# A nanobody interface on a DUF736 protein

The target was a DUF736 domain-containing protein from an unclassified Bosea, and the sequence used may represent just one domain of it.

Target sequence: MAVIGEFKSNGNGIVGNVRTLSVRFQARLHPIERVSRDAPDFRVTGNGAEVGAGWNAVSGDGEPYISLKLDDPSFNAPITAALWPGETEGDYTLIWNRPKREA

Starting nanobody (VHH): EVQLVESGGGLVQAGGSLRLSCAASGFTVSKNFMYWYRQAPGKEREWVAAIYINNDKFYADSVKGRFTISRDNSKNTVYLQMNSLKPEDTAVYYCNVHRTVFPGDIEDYWGQGTQVTVSS

The two are predicted to dock like this:
Amino acid sequence: MAVIGEFKSNGNGIVGNVRTLSVRFQARLHPIERVSRDAPDFRVTGNGAEVGAGWNAVSGDGEPYISLKLDDPSFNAPITAALWPGETEGDYTLIWNRPKREA
Amino acid sequence: EVQLVESGGGLVQAGGSLRLSCAASGFTVSKNFMYWYRQAPGKEREWVAAIYINNDKFYADSVKGRFTISRDNSKNTVYLQMNSLKPEDTAVYYCNVHRTVFPGDIEDYWGQGTQVTVSS
């Protein structure tokens, strides 16, 4: 697993930087009106362009997090990562894990 | 069994205040994303506020600076403090919890609602 970003709430959204060896951009999670049960809880922009969505989720251990799916034509592959609430109010850590092999 | 029970609604003059409560059972409010929604007659339900497990808080633009979401973990209860109330805040207010368990599998629970009426 890898920490690929640190994010902070500003009351209107959650803002931070995504940093890998080849990808670096500022990201903003915008809370959105959930229009259906499956709809995301966040729209995500990167440097002002739409790059993905976020869903409020729970892990197998019952721990809440925000699931992010990010993609852009400049990425070699989509980024799926977990945004974990930190110990300090308003702080979040973006953690990436290598996907398991497809069955 | 998950239950959400709202209370504290009522009739109030414009400029007044109310505090809504949402008592939860069957789950722990401090380990979930908790929400307030509202629905005025003839309108679609709209999001009002959210409180996250790290005490992070988010508000719809229409209520920022007037409403405050909070929780009391010892009572397993979420609150919505509504100040400077306006006639357009008149609605049924609902407490909600929702989360994705697996891809395509959503837990989504609602209370029965509490009526707030703001007279001019």
């Amino acid at each position: 697993m890898a920490v690929i970003g640190e994010f902070k709430s500003n009351g209107n959204g959650i803002v931070g930087n995504v940093r890998t060896l080849s990808v670096r951009f500022q990201a903003r999670l915008h809370p959105i009106e959930r229009v259906s049960r499956d709809a995301p809880d966040f729209r995500v922009t990167g440097n002002g362009a739409e790059v993905g969505a976020g869903w409020n989720a729970v892990s197998g251990d019952g721990e809440p997090y925000i699931s992010l799916k990010l993609d852009d034509p400049s990425f070699n592959a989509p980024i799926t990562a977990a945004l974990w609430p930190g110990e300090t109010e308003g702080d979040y850590t973006l953690i990436w894990n290598r996907p398991k092999r497809e069955a | 069994e998950v239950q959400l029970v709202e209370s504290g609604g009522g009739l109030v003059q414009a400029g007044g205040s109310l505090r809504l409560s949402c008592a939860a059972s069957g789950f722990t409010v401090s380990k979930n994303f908790m929400y307030w929604y509202r629905q005025a007659p003839g309108k679609e339900r709209e999001w009002v506020a959210a409180i996250y497990i790290n005490n992070d808080k988010f508000y719809a633009d229409s209520v920022k600076g007037r409403f405050t979401i909070s929780r009391d973990n010892s009572k397993n209860t979420v609150y919505l403090q509504m100040n400077s109330l306006k006639p357009e805040d008149t609605a049924v207010y609902y407490c909600n919890v929702h989360r994705t368990v697996f891809p395509g599998d959503i837990e989504d629970y609602w209370g029965q609602g509490t009526q707030v009426t703001v007279s001019s």

The site spanned several target strands, including Asn56 to Ser59 and Pro64 to Ile66, and loops bearing Arg34, Arg37 and Glu89. Numbering runs sequentially along each chain and follows no antibody scheme. All structures and outcomes here were predicted by a model, and real binding may differ.

Each trial mutated the nanobody and was compared with the reference, the best design up to that point.

## The CDR loops and the target's strands

The first trial, Thr100→Asp in CDR3, was computed to be strongly unfavorable. Thr100 had formed backbone hydrogen bonds with target Asn56 and Val58 while resting against Ala57, and the variant had no reliable docking position. Threonine suits an extended backbone, so a charged, weaker strand former may have disturbed this pairing.

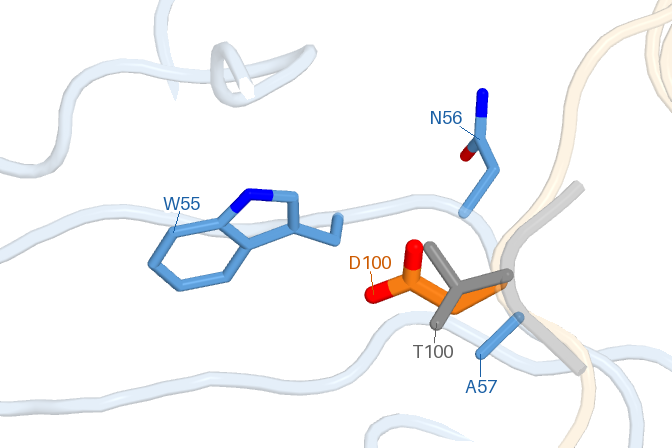
Thr100→Asp near target Asn56 and Ala57, with the old side chain gray, the new one orange and target residues blue. In every panel, a dashed line is a polar contact in that particular model; the discussion ignores those that don't recur across predictions.

Asn54→Arg + Gly104→Phe came out as unfavorable. In CDR2, Asn54 had touched target Pro85 and hydrogen-bonded to the Asp91 backbone, whereas Gly104 in CDR3 had no stable partner. The model could not place the variant with confidence, and either enlargement could have been responsible.

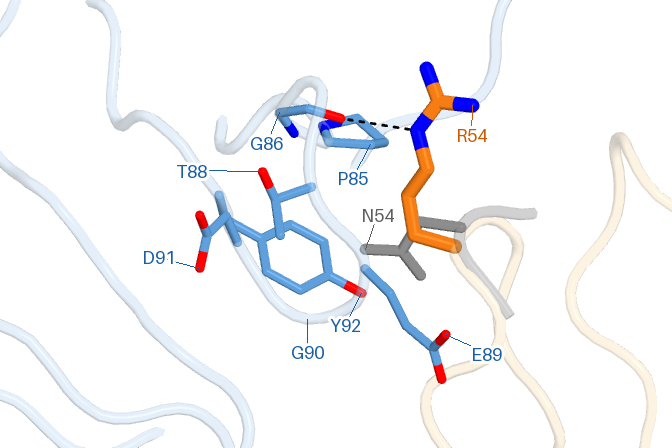
Asn54→Arg beside target Pro85 and Asp91.

For Phe33→His + Tyr52→Leu, the computed effect was strongly unfavorable. Phe33 in CDR1 had covered target Asn56, Pro64, Tyr65 and Ile66, and Tyr52 in CDR2 had lain against Phe42 and Tyr92. No dependable complex emerged, perhaps because a polar ring and a smaller aliphatic group covered these largely hydrophobic surfaces poorly.

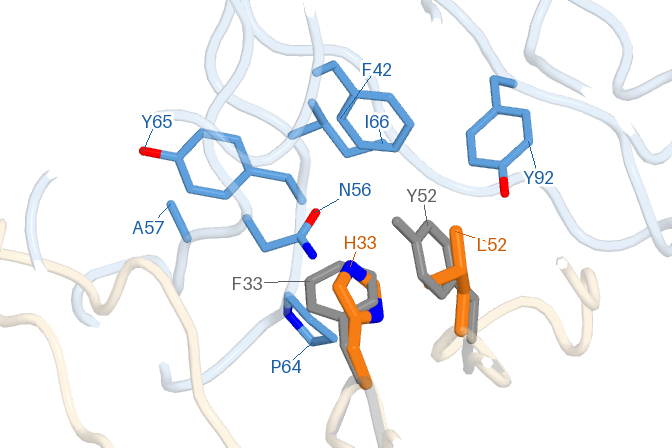
Phe33→His + Tyr52→Leu overlaid on the earlier pose, near target Phe42, Pro64, Tyr65 and Tyr92.

Tyr52→Phe + Phe102→Ser was computed to be favorable and became the reference. Phe52 still met target Phe42 but no longer Tyr92, and binder His98 gained a hydrogen bond to target Asn56. Position 102 in CDR3 had no lasting contact either way. Shedding a hydroxyl beside a hydrophobic residue may have helped, as may removing an unengaged ring.

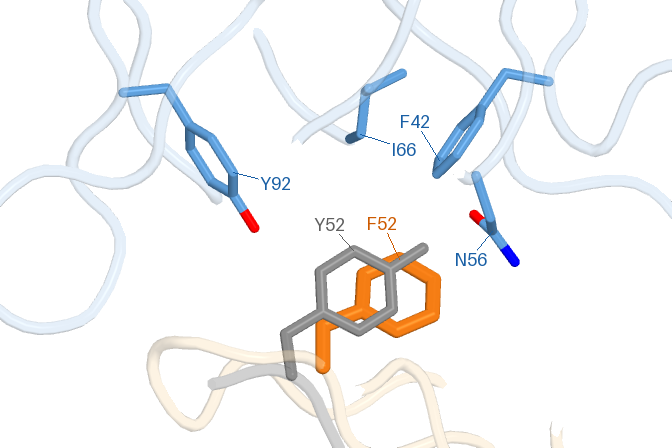
Tyr52→Phe near target Phe42 and Tyr92.

## Polar anchors and aromatic patches

Tyr35→Leu + Asp108→Ser was strongly unfavorable in the computation, and the binding mode became uncertain. Tyr35 in CDR1 had hydrogen-bonded to target Asn56, and Asp108 in CDR3 had formed a salt bridge with Arg34. Leucine lacks the hydroxyl and serine the charge, but the two losses could not be weighed separately.

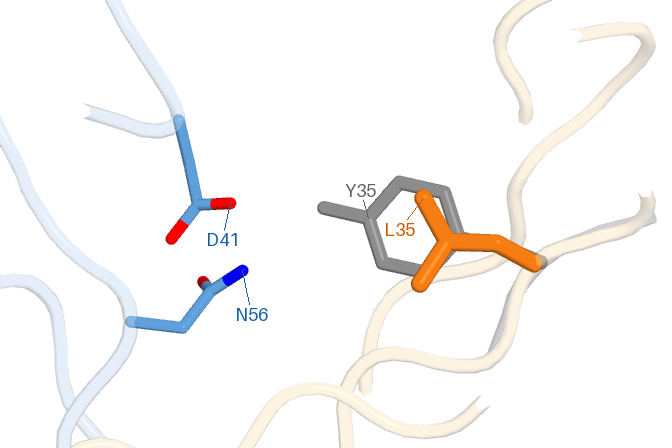
Tyr35→Leu near target Asp41 and Asn56.

On its own, Phe52→Trp was computed to be unfavorable. The larger ring reached target Ile14 and Pro31 as well as Phe42. However, binder Asn54 lost its bond to the Asp91 backbone, Asp56 its packing against Tyr92, and framework Lys64 its bond to Asn12. The extra bulk probably shifted neighboring residues away from their partners.

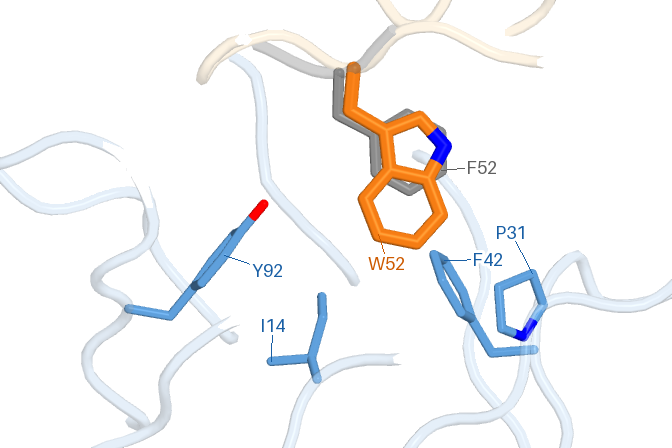
Phe52→Trp among target Ile14, Pro31 and Phe42.

The single mutation Asn54→Ser gave a strongly unfavorable prediction, with no trustworthy placement. Serine may have been too short to reproduce asparagine's contacts with target Pro85 and the Asp91 backbone, while still bringing a polar group that needed a partner.

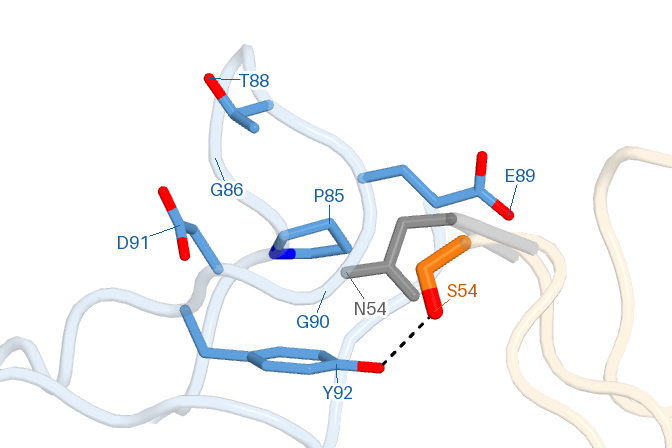
Asn54→Ser near target Pro85 and Asp91.

Phe33→Glu + Lys57→Ser was computed to be strongly unfavorable and left the docking unresolved. Lys57 in CDR2 had only grazed target Gly11, so the likelier cause was a carboxylate replacing the ring over Pro64, Tyr65 and Ile66, where shedding its water would be costly.

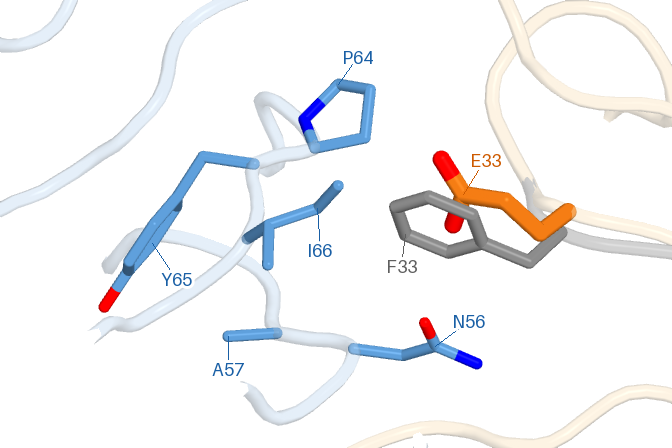
Phe33→Glu overlaid on the earlier pose, near target Pro64, Tyr65 and Ile66.

The model rated Phe33→Thr + Phe58→Ile strongly unfavorable, finding no convincing arrangement of the chains. Besides shrinking residue 33, this pair removed the CDR2 ring that had lain across target Gly13, Ile14 and Pro31. Glycine exposes backbone that a flat ring can cover, and a branched side chain may have fitted it less well.

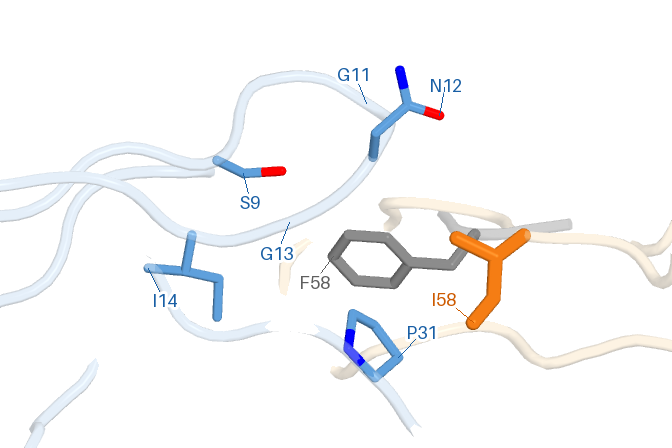
Phe58→Ile near target Gly13, Ile14 and Pro31.

With Tyr35→Glu + Phe58→Leu, the computed outcome was strongly unfavorable and the pose uncertain. The tyrosine that bonded to target Asn56 and the ring over Gly13 and Pro31 were both gone. Leucine's hydrophobicity was not enough in this combination, though the new charge could equally have been at fault.

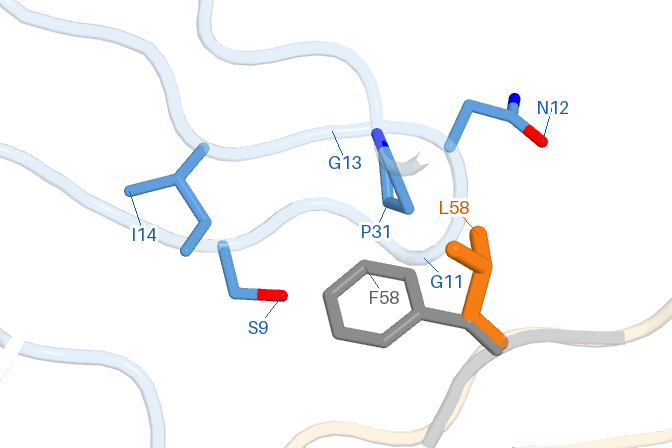
Phe58→Leu overlaid on the earlier pose, near target Gly13, Ile14 and Pro31.

## The CDR2 tip and the CDR3 loop

Asn54→Arg + Ser102→Pro was computed to be favorable, and both mutations were carried forward. Arg54 kept contact with target Pro85, reached the acidic Glu89, and bonded to the backbone of Gly86 instead of Asp91. Pro102 met target Ser59, where serine had made no steady contact, and may have stiffened CDR3.

Binder Tyr37 and Asn96 gained hydrogen bonds to target Arg34, and His98 traded its bond to Asn56 for one to the Arg37 backbone. The salt bridge from binder Asp108 disappeared. Arg54 had fared differently alongside Phe104, so its value apparently depended on the accompanying mutations.

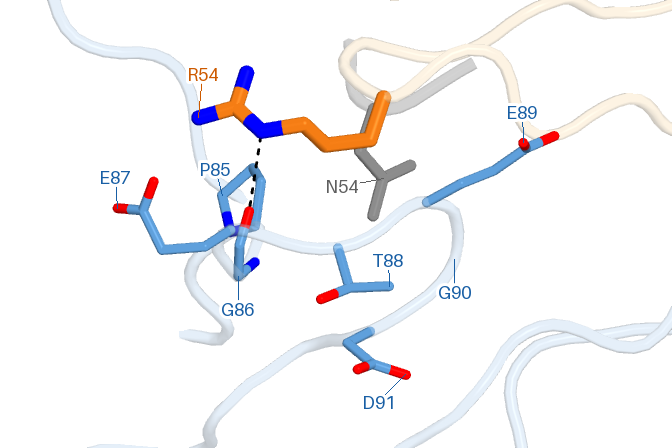
Asn54→Arg near target Pro85, Gly86 and Glu89.

Arg54→Asn + Ile106→Val was predicted to be unfavorable. Asn54 recovered its bond to the target's Asp91 backbone but gave up Gly86 and Glu89. Despite gains elsewhere, a salt bridge between binder Lys31 and target Glu63 was also lost. Val106 in CDR3 kept isoleucine's contacts with target Arg37 and Asp38, which pointed tentatively to position 54 as the cause.

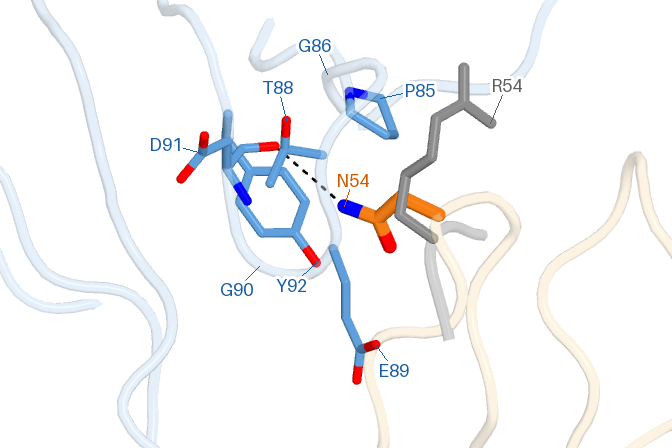
Arg54→Asn near target Gly86, Glu89 and Asp91.

The pair Arg54→Glu + Lys57→Thr was computed to be strongly unfavorable. Glu54 lost target Pro85 and Gly86 and only brushed Glu89, while Thr57 lost lysine's faint contact with Gly11. Binder Asp56 also stopped packing against target Tyr92. Repulsion between the two glutamates was a plausible explanation.

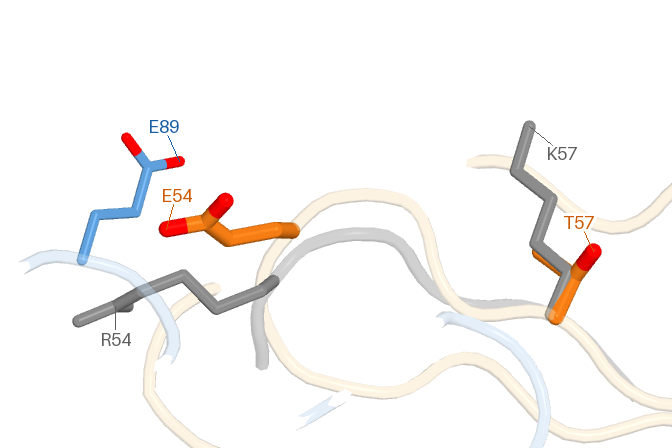
Arg54→Glu + Lys57→Thr near target Glu89, with the old binder overlaid on the new pose.

Arg54→Ala, made alone, was computed to be strongly favorable and became the reference. Ala54 nestled against target Gly90 and Tyr92 and formed a main-chain hydrogen bond with Gly90. Binder Ile53 added contacts with target Tyr65 and Tyr92. His98 regained a bond to target Arg34, although the bonds that Tyr37, Asn96 and His98 had acquired with Arg54 + Pro102 were lost.

A methyl group probably let the CDR2 tip approach more closely. Small size alone seemed insufficient, since the polar serine had fared badly here, albeit in an earlier background.

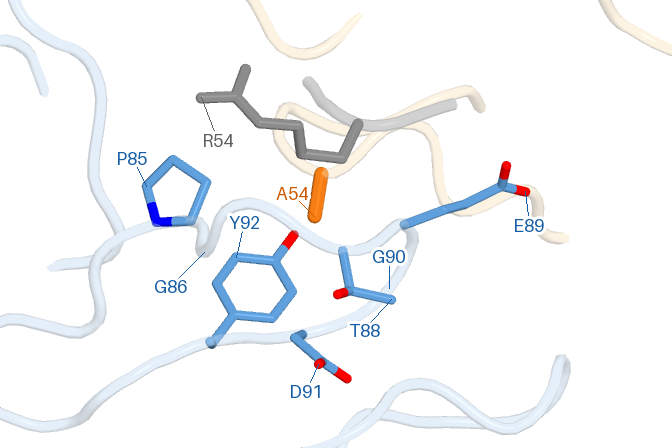
Arg54→Ala beside target Gly90 and Tyr92.

For Ile53→Phe + Ala54→Leu, the prediction was unfavorable. Phe53 touched the same target residues as isoleucine: Pro64, Tyr65, Pro85 and Tyr92. Leu54 added Pro85 but lost the main-chain bond to Gly90, and binder Asn55 lost its bond to Glu89. Other contacts shifted both ways, but the added bulk seemed to hold the loop away.

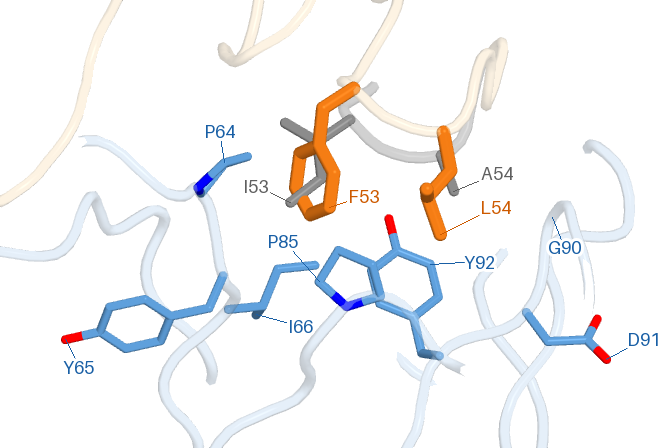
Ile53→Phe + Ala54→Leu near target Tyr65, Pro85, Gly90 and Tyr92.

Arg99→Gln + Asp108→Gly was computed to be strongly unfavorable, with no well-defined complex. Arg99 in CDR3 had leaned on target Val58, and Asp108 by then made only marginal contact with Arg34. These modest contacts did not explain so large an effect, though glycine may have loosened the loop.

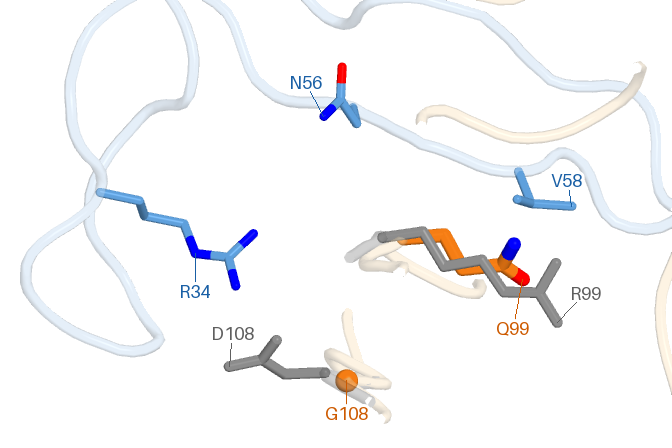
Arg99→Gln + Asp108→Gly near target Arg34 and Val58.

## What the target asks of a binder

The best design overall came from the Arg54→Ala trial and differed from the start by Tyr52→Phe + Asn54→Ala + Phe102→Pro. It was computed to be far more favorable than the start, with a confidently modelled interface.

Final nanobody: EVQLVESGGGLVQAGGSLRLSCAASGFTVSKNFMYWYRQAPGKEREWVAAIFIANDKFYADSVKGRFTISRDNSKNTVYLQMNSLKPEDTAVYYCNVHRTVPPGDIEDYWGQGTQVTVSS

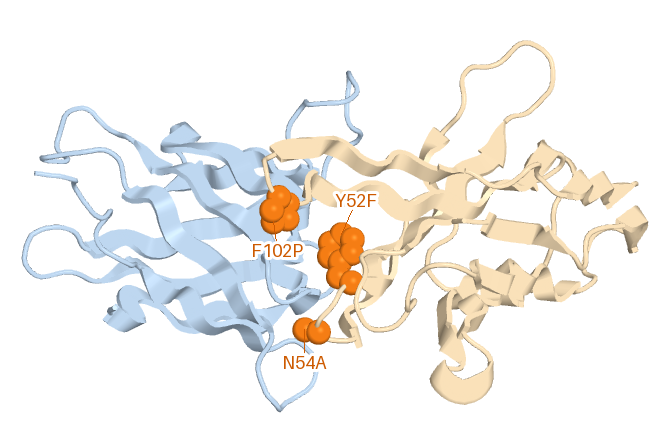
The whole final complex, with the target pale blue, the binder pale orange and side chains that differ from the start as orange spheres.

The predictions favored a CDR3 backbone paired with target Asn56 and Val58 through Thr100, with Pro102 against Ser59. They favored phenylalanine at binder position 33 over target Tyr65 and Ile66, at 52 against Phe42, and at 58 across Gly13 and Pro31, although 33 and 58 were only ever changed alongside other positions. At the CDR2 tip, they preferred Ile53 followed by a small, nonpolar Ala54 close to target Gly90 and Tyr92.

Polar links completed the modelled interface: binder Tyr35 to target Asn56, Asp56 to Ser9 and Tyr92, His98 to Arg34, and Lys31 to Glu63.

The predictions argued against aspartate at binder position 100, tryptophan at 52 and serine at 54. With less certainty, because the mutations came in pairs, they also discouraged glutamate at 54, added bulk at the CDR2 tip, and replacing the rings at 33, 35 and 58, Arg99 or Asp108.